# Nanobody mutations against a bacterial ParE-like toxin domain

The nanobody covers a patch of a bacterial ParE-like toxin domain-containing protein where strands bearing aromatic and aliphatic side chains are bordered by helices and charged residues. All structures and binding effects described here come from computation rather than experiment.

Target sequence: MKHFTSPEFWKLYRTLPHSVKDLADKNFSLLKNNPRHPSLHMKKAGRYWSVRVGLHYRAVAVEVLSGLLWFWIGSHEDYNKLMG

Starting nanobody: QVQLQESGGGLVMTGGSLRLSCAVSGRTSTIRRVAWFRQAPGKEREFVSGMSWDGADTYSADSVKDRFTISRDKTKNTVYLQMNSLKPEDTAVYYCAAVPLNLKSLQYYPELYDYWGQGTQVTVSS

A model of the two together, with the target as the first chain:
């Protein structure tokens, strides 16, 4: 499965604390190598997928023809508003 | 699950007005946002105007914000695009789209929308 990131994902990423950026980078490495790794807590809702980034953050992707497009990352509170 | 069908397109003169309709049926309780996109020949599909399903907010692209108004009739499950002061550059196929996400700043990205109509042609002549 291929993974893509949007420019909007990177805009949101740049606003994150440094420690959360490090966790996001680690989790995207895990995602590419073992997408079922339990620490990801990967969830599916319709065409949308999410993974945990530490205790308080999540990243979200949408299914596209050739894989997953990661378009969003943010706090759990903002995730609830997005999905809500 | 959700079906969208546009109507109301046609030929209109520069400066004229047209109202597009989008009939929404199926599991409409899952919808969070609805939008109009358009695609001119040889161009990418672009965002025109969108709104939350509950009607709390609307947003329109800068090129149309003073001329086009999106609205919804909750009793008929119908979304409208009122287009005034039409210009030849508004000529396009217009699509309505719906998504089960609250896409604030992301609402202008067509790849995020789950449900699409077949489109209706709008042609603005000089």
């Amino acid at each position: 499965m291929k993974h893509f990131t949007s420019p909007e994902f990177w805009k949101l990423y740049r606003t994150l604390p440094h420690s959360v950026k490090d966790l996001a980078d680690k989790n995207f490495s895990l995602l590419k190598n073992n997408p079922r790794h339990p620490s990801l807590h990967m969830k599916k809702a319709g065409r949308y997928w999410s993974v945990r980034v530490g205790l308080h953050y999540r990243a979200v992707a949408v299914e596209v023809l050739s894989g997953l497009l990661w378009f969003w990352i943010g706090s759990h509170e903002d995730y609830n508003k997005l999905m809500g | 699950q959700v079906q969208l069908q546009e109507s109301g397109g046609g030929l209109v003169m520069t400066g004229g007005s047209l109202r597009l309709s989008c009939a929404v049926s199926g599991r409409t309780s899952t919808i969070r946002r609805v939008a109009w996109f358009r695609q001119a020949p040889g161009k990418e599909r672009e965002f025109v105007s969108g709104m939350s399903w509950d009607g709390a907010d609307t947003y329109s692209a800068d090129s149309v914000k003073d001329r086009f108004t999106i609205s919804r009739d909750k009793t008929k499950n119908t979304v409208y695009l009122q287009m005034n002061s039409l210009k030849p550059e508004d000529t396009a196929v217009y699509y309505c789209a719906a998504v089960p996400l609250n896409l604030k700043s992301l609402q202008y990205y067509p790849e995020l929308y789950d449900y699409w109509g077949q489109g209706t042609q709008v042609t603005v002549s000089s």

Numbering is sequential along each chain and follows no antibody scheme. The starting design engages the target through its third binding loop, CDR3. Binder P100, L101 and D114 rest against target Y48, while binder L106 and L112 meet target F71. Binder D114 also forms a salt bridge with target R47, and binder Y109 hydrogen-bonds to target E8. Each mutant is built on the running best and compared with it, and its mutations are carried forward only if it comes out ahead.

## 1. L112D and Y113D

The binder mutations L112D and Y113D together are predicted to be very harmful. In the starting design, L112 lies against target V62 and F71, and Y113 makes a backbone hydrogen bond to target R47. The mutant cannot be placed reliably on the target. Burying a carboxylate against nonpolar side chains is a likely cost, although the two mutations are not separated here.

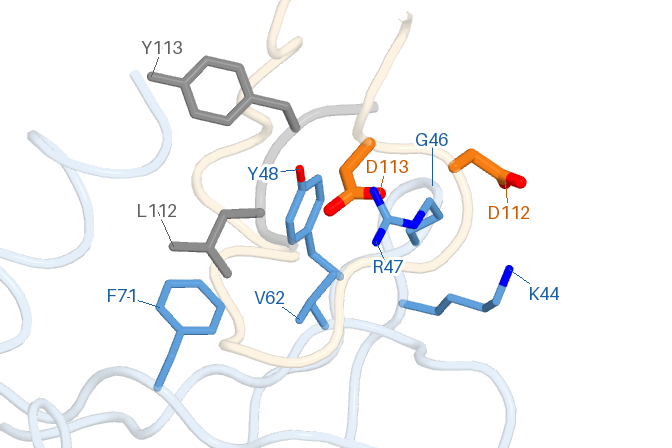
L112D and Y113D are laid onto the earlier pose near target R47, Y48, V62 and F71, with old side chains in gray, new ones in orange and target residues in blue. Throughout, dashed lines are the polar contacts of just the one model drawn; some don't hold up in repeat predictions, and the text doesn't count them.

## 2. S105F

With S105F, the binder comes out behind in the prediction. This CDR3 serine has no persistent contact with the target, yet phenylalanine leaves the binding mode uncertain. The contacts do not explain the loss, though a bulky ring might disturb the loop beside binder L106.

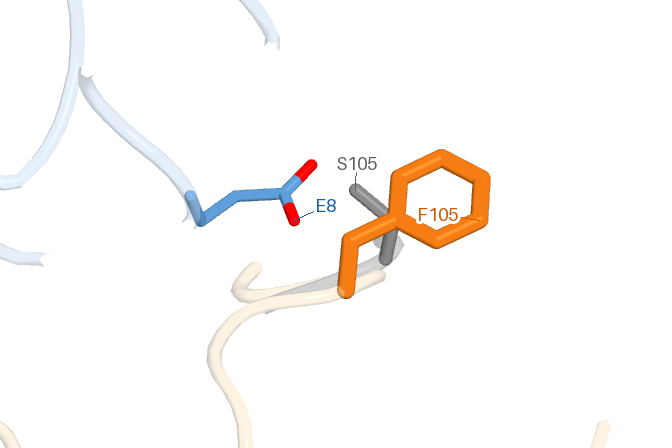
Binder S105F is shown with target E8.

## 3. R32K and L106A

Predicted affinity is lower for the mutant combining R32K and L106A. Binder R32, in CDR1, only grazes target G84, whereas binder L106 sits against target E8 and F71. No dependable pose emerges for the mutant. Trimming leucine to a methyl group plausibly removes useful packing, but the lysine may contribute too.

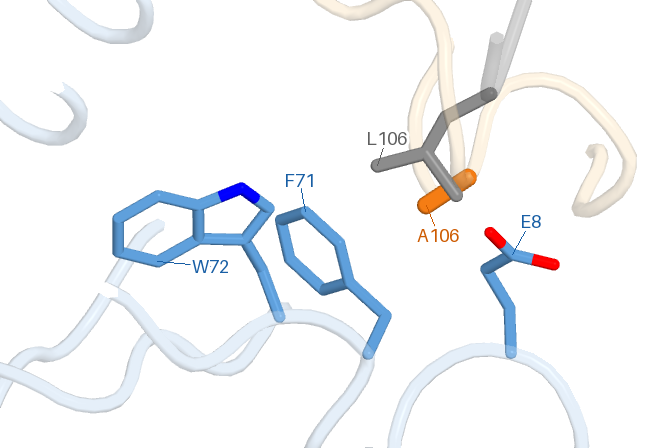
Binder L106A is shown with target E8, F71 and W72.

## 4. A56R

A56R is predicted to be harmless, with no advantage either. Neither alanine nor arginine at this CDR2 position keeps contact with the target, which probably explains why the added size and charge matter little. The starting design remains the running best.

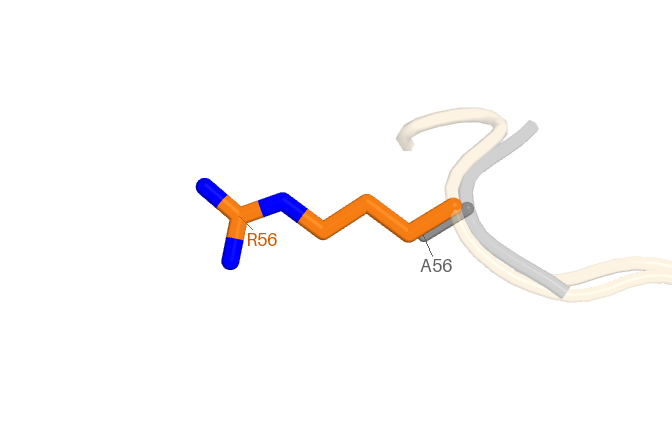
Binder A56R is shown, with no target residue near enough to draw.

## 5. Y108H and Y109R

With Y108H and Y109R, the modelled interface improves. Binder position 108 has no lasting target contact as either residue. At binder position 109, tyrosine packs against and hydrogen-bonds to target E8, while arginine lies against target L69.

Nearby CDR3 contacts rearrange. Binder Q107 now meets target E8 and hydrogen-bonds to the backbone of target F71, binder E111 reaches target V64, and binder L106 leaves target E8 and F71. The gain may come from this resettling of the loop and cannot be assigned to either mutation alone. Both enter the running best.

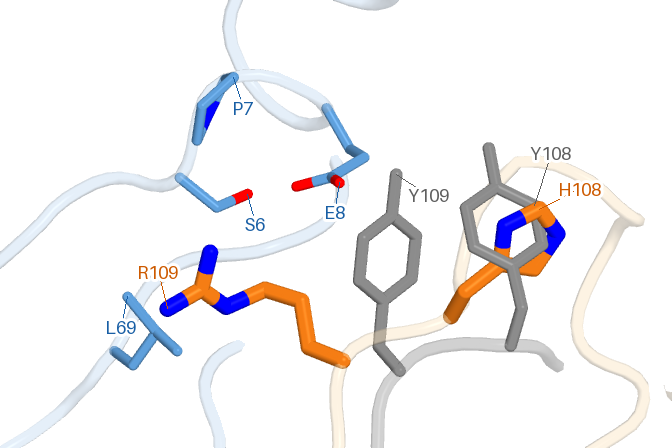
Binder Y108H and Y109R are shown with target S6, P7, E8 and L69.

## 6. V99S

The V99S mutant comes out far ahead in the prediction. Valine and serine alike only brush target Y48 from the beginning of CDR3, so direct contact does not account for the gain. Further along the loop, binder L106 returns to target E8 and F71, binder H108 gains a hydrogen bond to target E8, and binder Q107 gives up its recent contacts. The smaller, polar side chain may let CDR3 sit more favorably. V99S is carried forward.

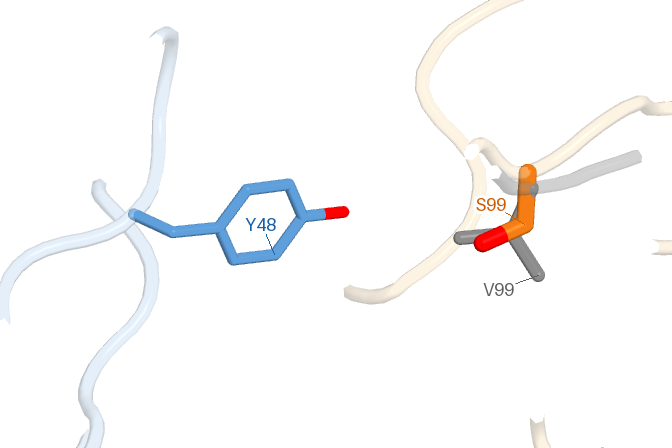
Binder V99S is shown with target Y48.

## 7. P110K

P110K leaves predicted affinity about the same and is not kept. Although this binder position lies between CDR3 residues that touch the target, neither proline nor lysine makes a sustained contact. The loop appears not to depend on the rigidity of proline here.

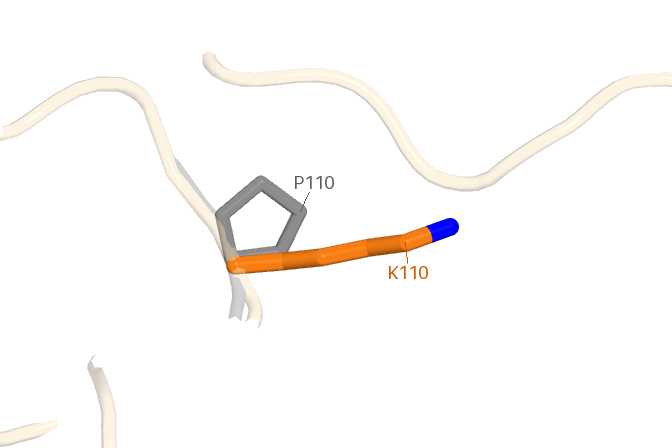
Binder P110K is shown, with no target residue within drawing range.

## 8. Y113H

Y113H comes out roughly level in the prediction. In the running best, binder Y113 only skims target R47, and histidine has similarly faint contact with target R47 and Y48. The tyrosine side chain seems to add little that a smaller ring cannot supply. The running best keeps Y113.

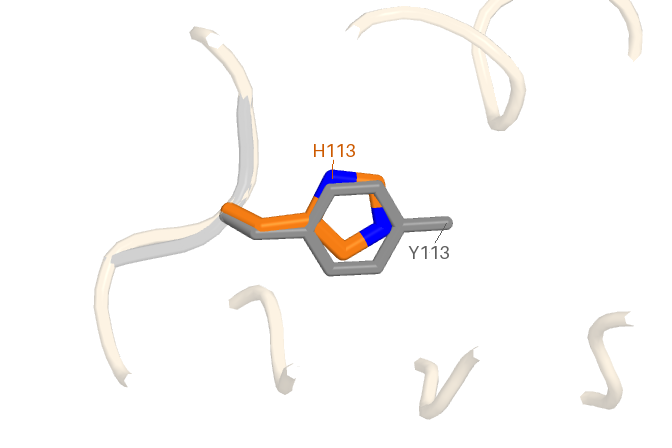
Binder Y113H is shown, with no target residue close enough to include.

## 9. P100V

The predicted effect of P100V is about neutral. Binder P100 rests on target Y48, while valine makes only glancing contact with target Y48 and M83. At target R47, binder Y113 gains a backbone hydrogen bond and binder D114 loses its packing. These shifts may offset one another, and the packing of proline appears dispensable. The mutation is not retained.

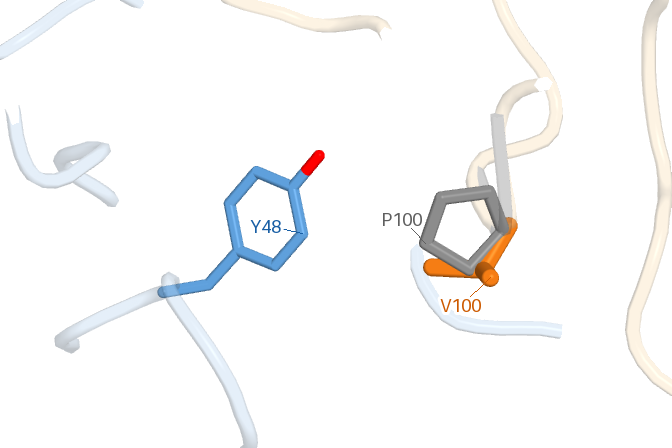
Binder P100V is shown with target Y48.

## 10. L101S

With L101S, predicted affinity is far lower. Binder L101 nestles among target Y48, F71 and M83, and the serine mutant has no convincing docked arrangement. Leucine suits this setting of aromatic rings and methionine, whereas a short, polar side chain probably leaves the hydrophobic space unfilled.

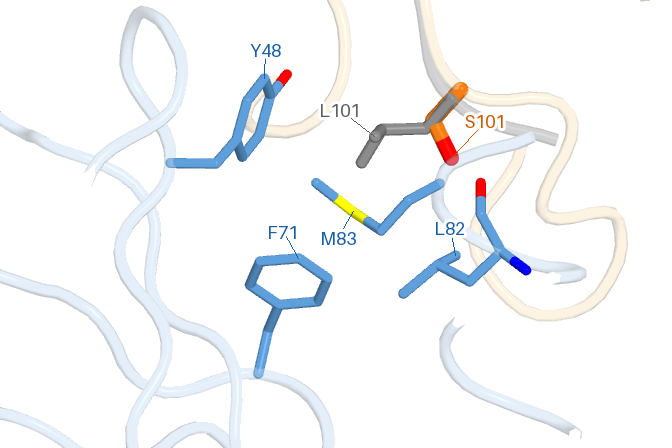
Binder L101S is laid onto the earlier pose beside target Y48, F71, L82 and M83.

## 11. L112A

L112A is predicted to be severely harmful. Binder L112 covers target V62 and F71 and makes a backbone hydrogen bond to target Y48. With alanine, the position of the nanobody becomes uncertain. Because alanine adds no charge and retains the backbone groups, this single mutation suggests that the nonpolar bulk of leucine is itself needed.

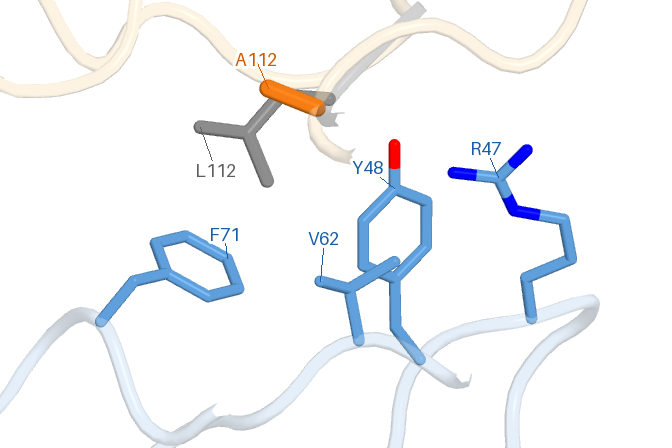
Binder L112A is shown with target R47, Y48, V62 and F71.

## 12. E111G and L112V

Pairing E111G with L112V puts the mutant far behind in the prediction. Binder E111 lies along target V64 and L69 and has a backbone hydrogen bond to target R47, next to the patch covered by binder L112. The mutant yields no trustworthy pose. Glycine removes a side chain and may loosen the loop, while valine, though hydrophobic, may be too short to replace leucine. Either or both could be responsible.

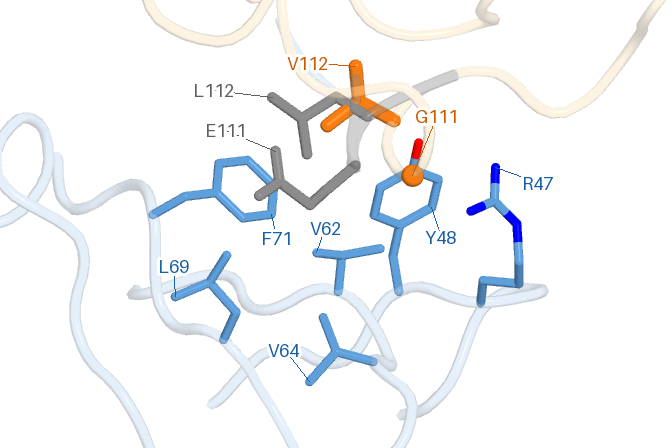
Binder E111G and L112V are shown with target R47, Y48, V62, V64, L69 and F71.

## 13. R32S and P100T

With R32S and P100T, the modelled interface deteriorates sharply. Binder S32 lacks the light touch of arginine on target G84, and binder T100 scarcely reaches target Y48. In addition, binder N102 loses its hydrogen bond to the backbone of target K81, and binder D114 no longer packs against target R47 and Y48.

Since valine at binder position 100 also loosens the contact with target Y48 at no evident cost, that loss alone is an unlikely explanation. The polar threonine, the removal of arginine or their combination may shift CDR3 more widely.

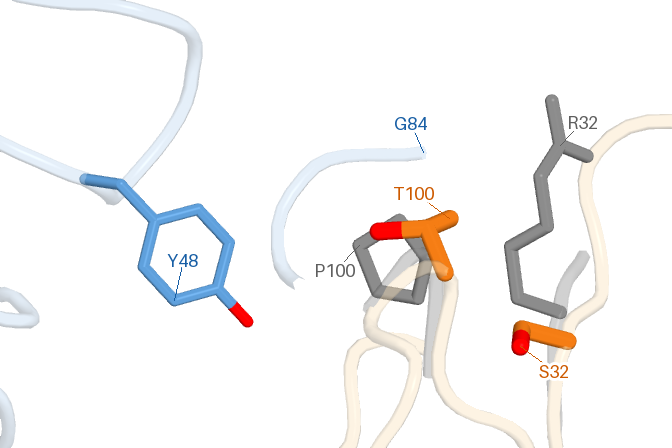
Binder P100T and R32S are shown with target Y48 and G84.

## 14. R33Y

R33Y is predicted to be helpful. Neither side chain at this CDR1 position holds a contact with the target, but binder L101 gains packing against target L82. The benefit is therefore probably indirect, perhaps through the way CDR1 supports CDR3. R33Y joins V99S, Y108H and Y109R in the running best.

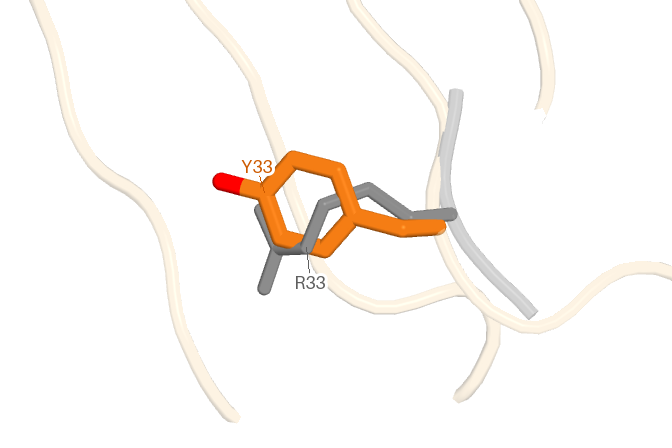
Binder R33Y is shown, with no target residue near enough to appear.

## 15. Y113M and D114H

For the mutant carrying Y113M and D114H, predicted affinity is much lower. Binder D114 packs against target R47 and Y48, forming a salt bridge with the former and a hydrogen bond with the latter. Histidine still touches and hydrogen-bonds to target R47 but loses the salt bridge and the contacts with target Y48. Binder M113 makes a backbone hydrogen bond to target R47. Elsewhere, binder L101 leaves target L82, and binder H108 leaves target E8.

Given the earlier tolerance of Y113H, losing the carboxylate is the likelier cause, although methionine is not tested alone.

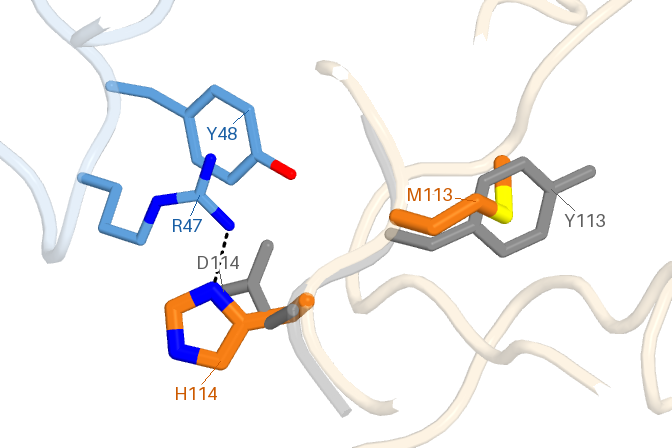
Binder D114H and Y113M are shown with target R47 and Y48.

## 16. L106H

L106H comes out behind in the prediction. Binder L106 lies against target E8 and F71, whereas histidine retains only a marginal contact with E8. Binder H108 also loses its hydrogen bond and packing with target E8, and new contact between binder R109 and target S6 does not make up the difference. A polar ring probably suits target F71 less well than leucine does.

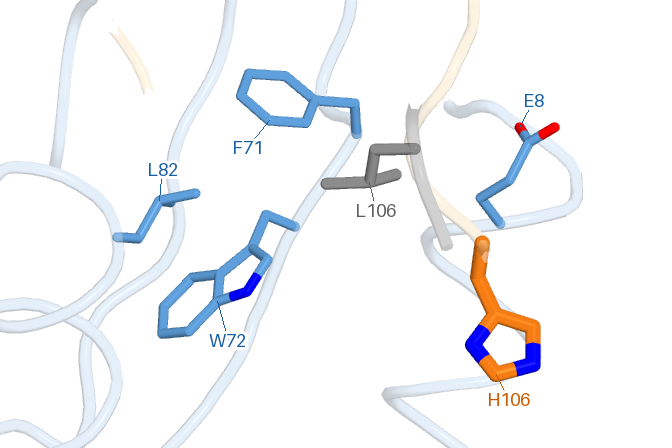
Binder L106H is shown with target E8, F71, W72 and L82.

## The final design

The best design overall is mutant 14, which carries R33Y, V99S, Y108H and Y109R. It comes out far ahead of the starting nanobody in the prediction, and its interface is modelled with confidence.

Final sequence: QVQLQESGGGLVMTGGSLRLSCAVSGRTSTIRYVAWFRQAPGKEREFVSGMSWDGADTYSADSVKDRFTISRDKTKNTVYLQMNSLKPEDTAVYYCAASPLNLKSLQHRPELYDYWGQGTQVTVSS

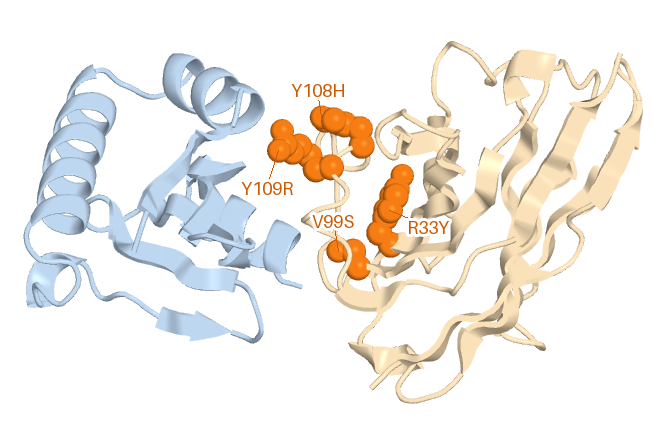
The final complex is shown with the target in pale blue, the binder in pale orange and the side chains of R33Y, V99S, Y108H and Y109R as orange spheres.

## What the target wants from a binder

The predictions favor a CDR3 that places leucines around target F71. Binder L101 also contacts target Y48, L82 and M83, binder L112 covers target V62, and binder L106 extends to target E8.

Around this hydrophobic center, they favor complementary polar groups. Aspartate at binder position 114 pairs with target R47 and hydrogen-bonds to target Y48. In the final model, target E8 takes a hydrogen bond from binder H108 and a salt bridge from binder R109, though their separate contributions are unknown. Hydrogen bonds involving the backbone link binder N102 to target K81 and L82, binder E111 to target R47, and binder L112 to target Y48. Serine at binder position 99 and tyrosine at 33 are also favored, apparently for their influence on the loop.

The predictions argue against shortening the leucines or making them polar, and against phenylalanine at binder position 105. Paired mutations suggest, less certainly, keeping binder E111 and D114 and avoiding R32S together with P100T. Binder positions 56, 100, 110 and 113 each accept the single substitution tried there, with no predicted gain.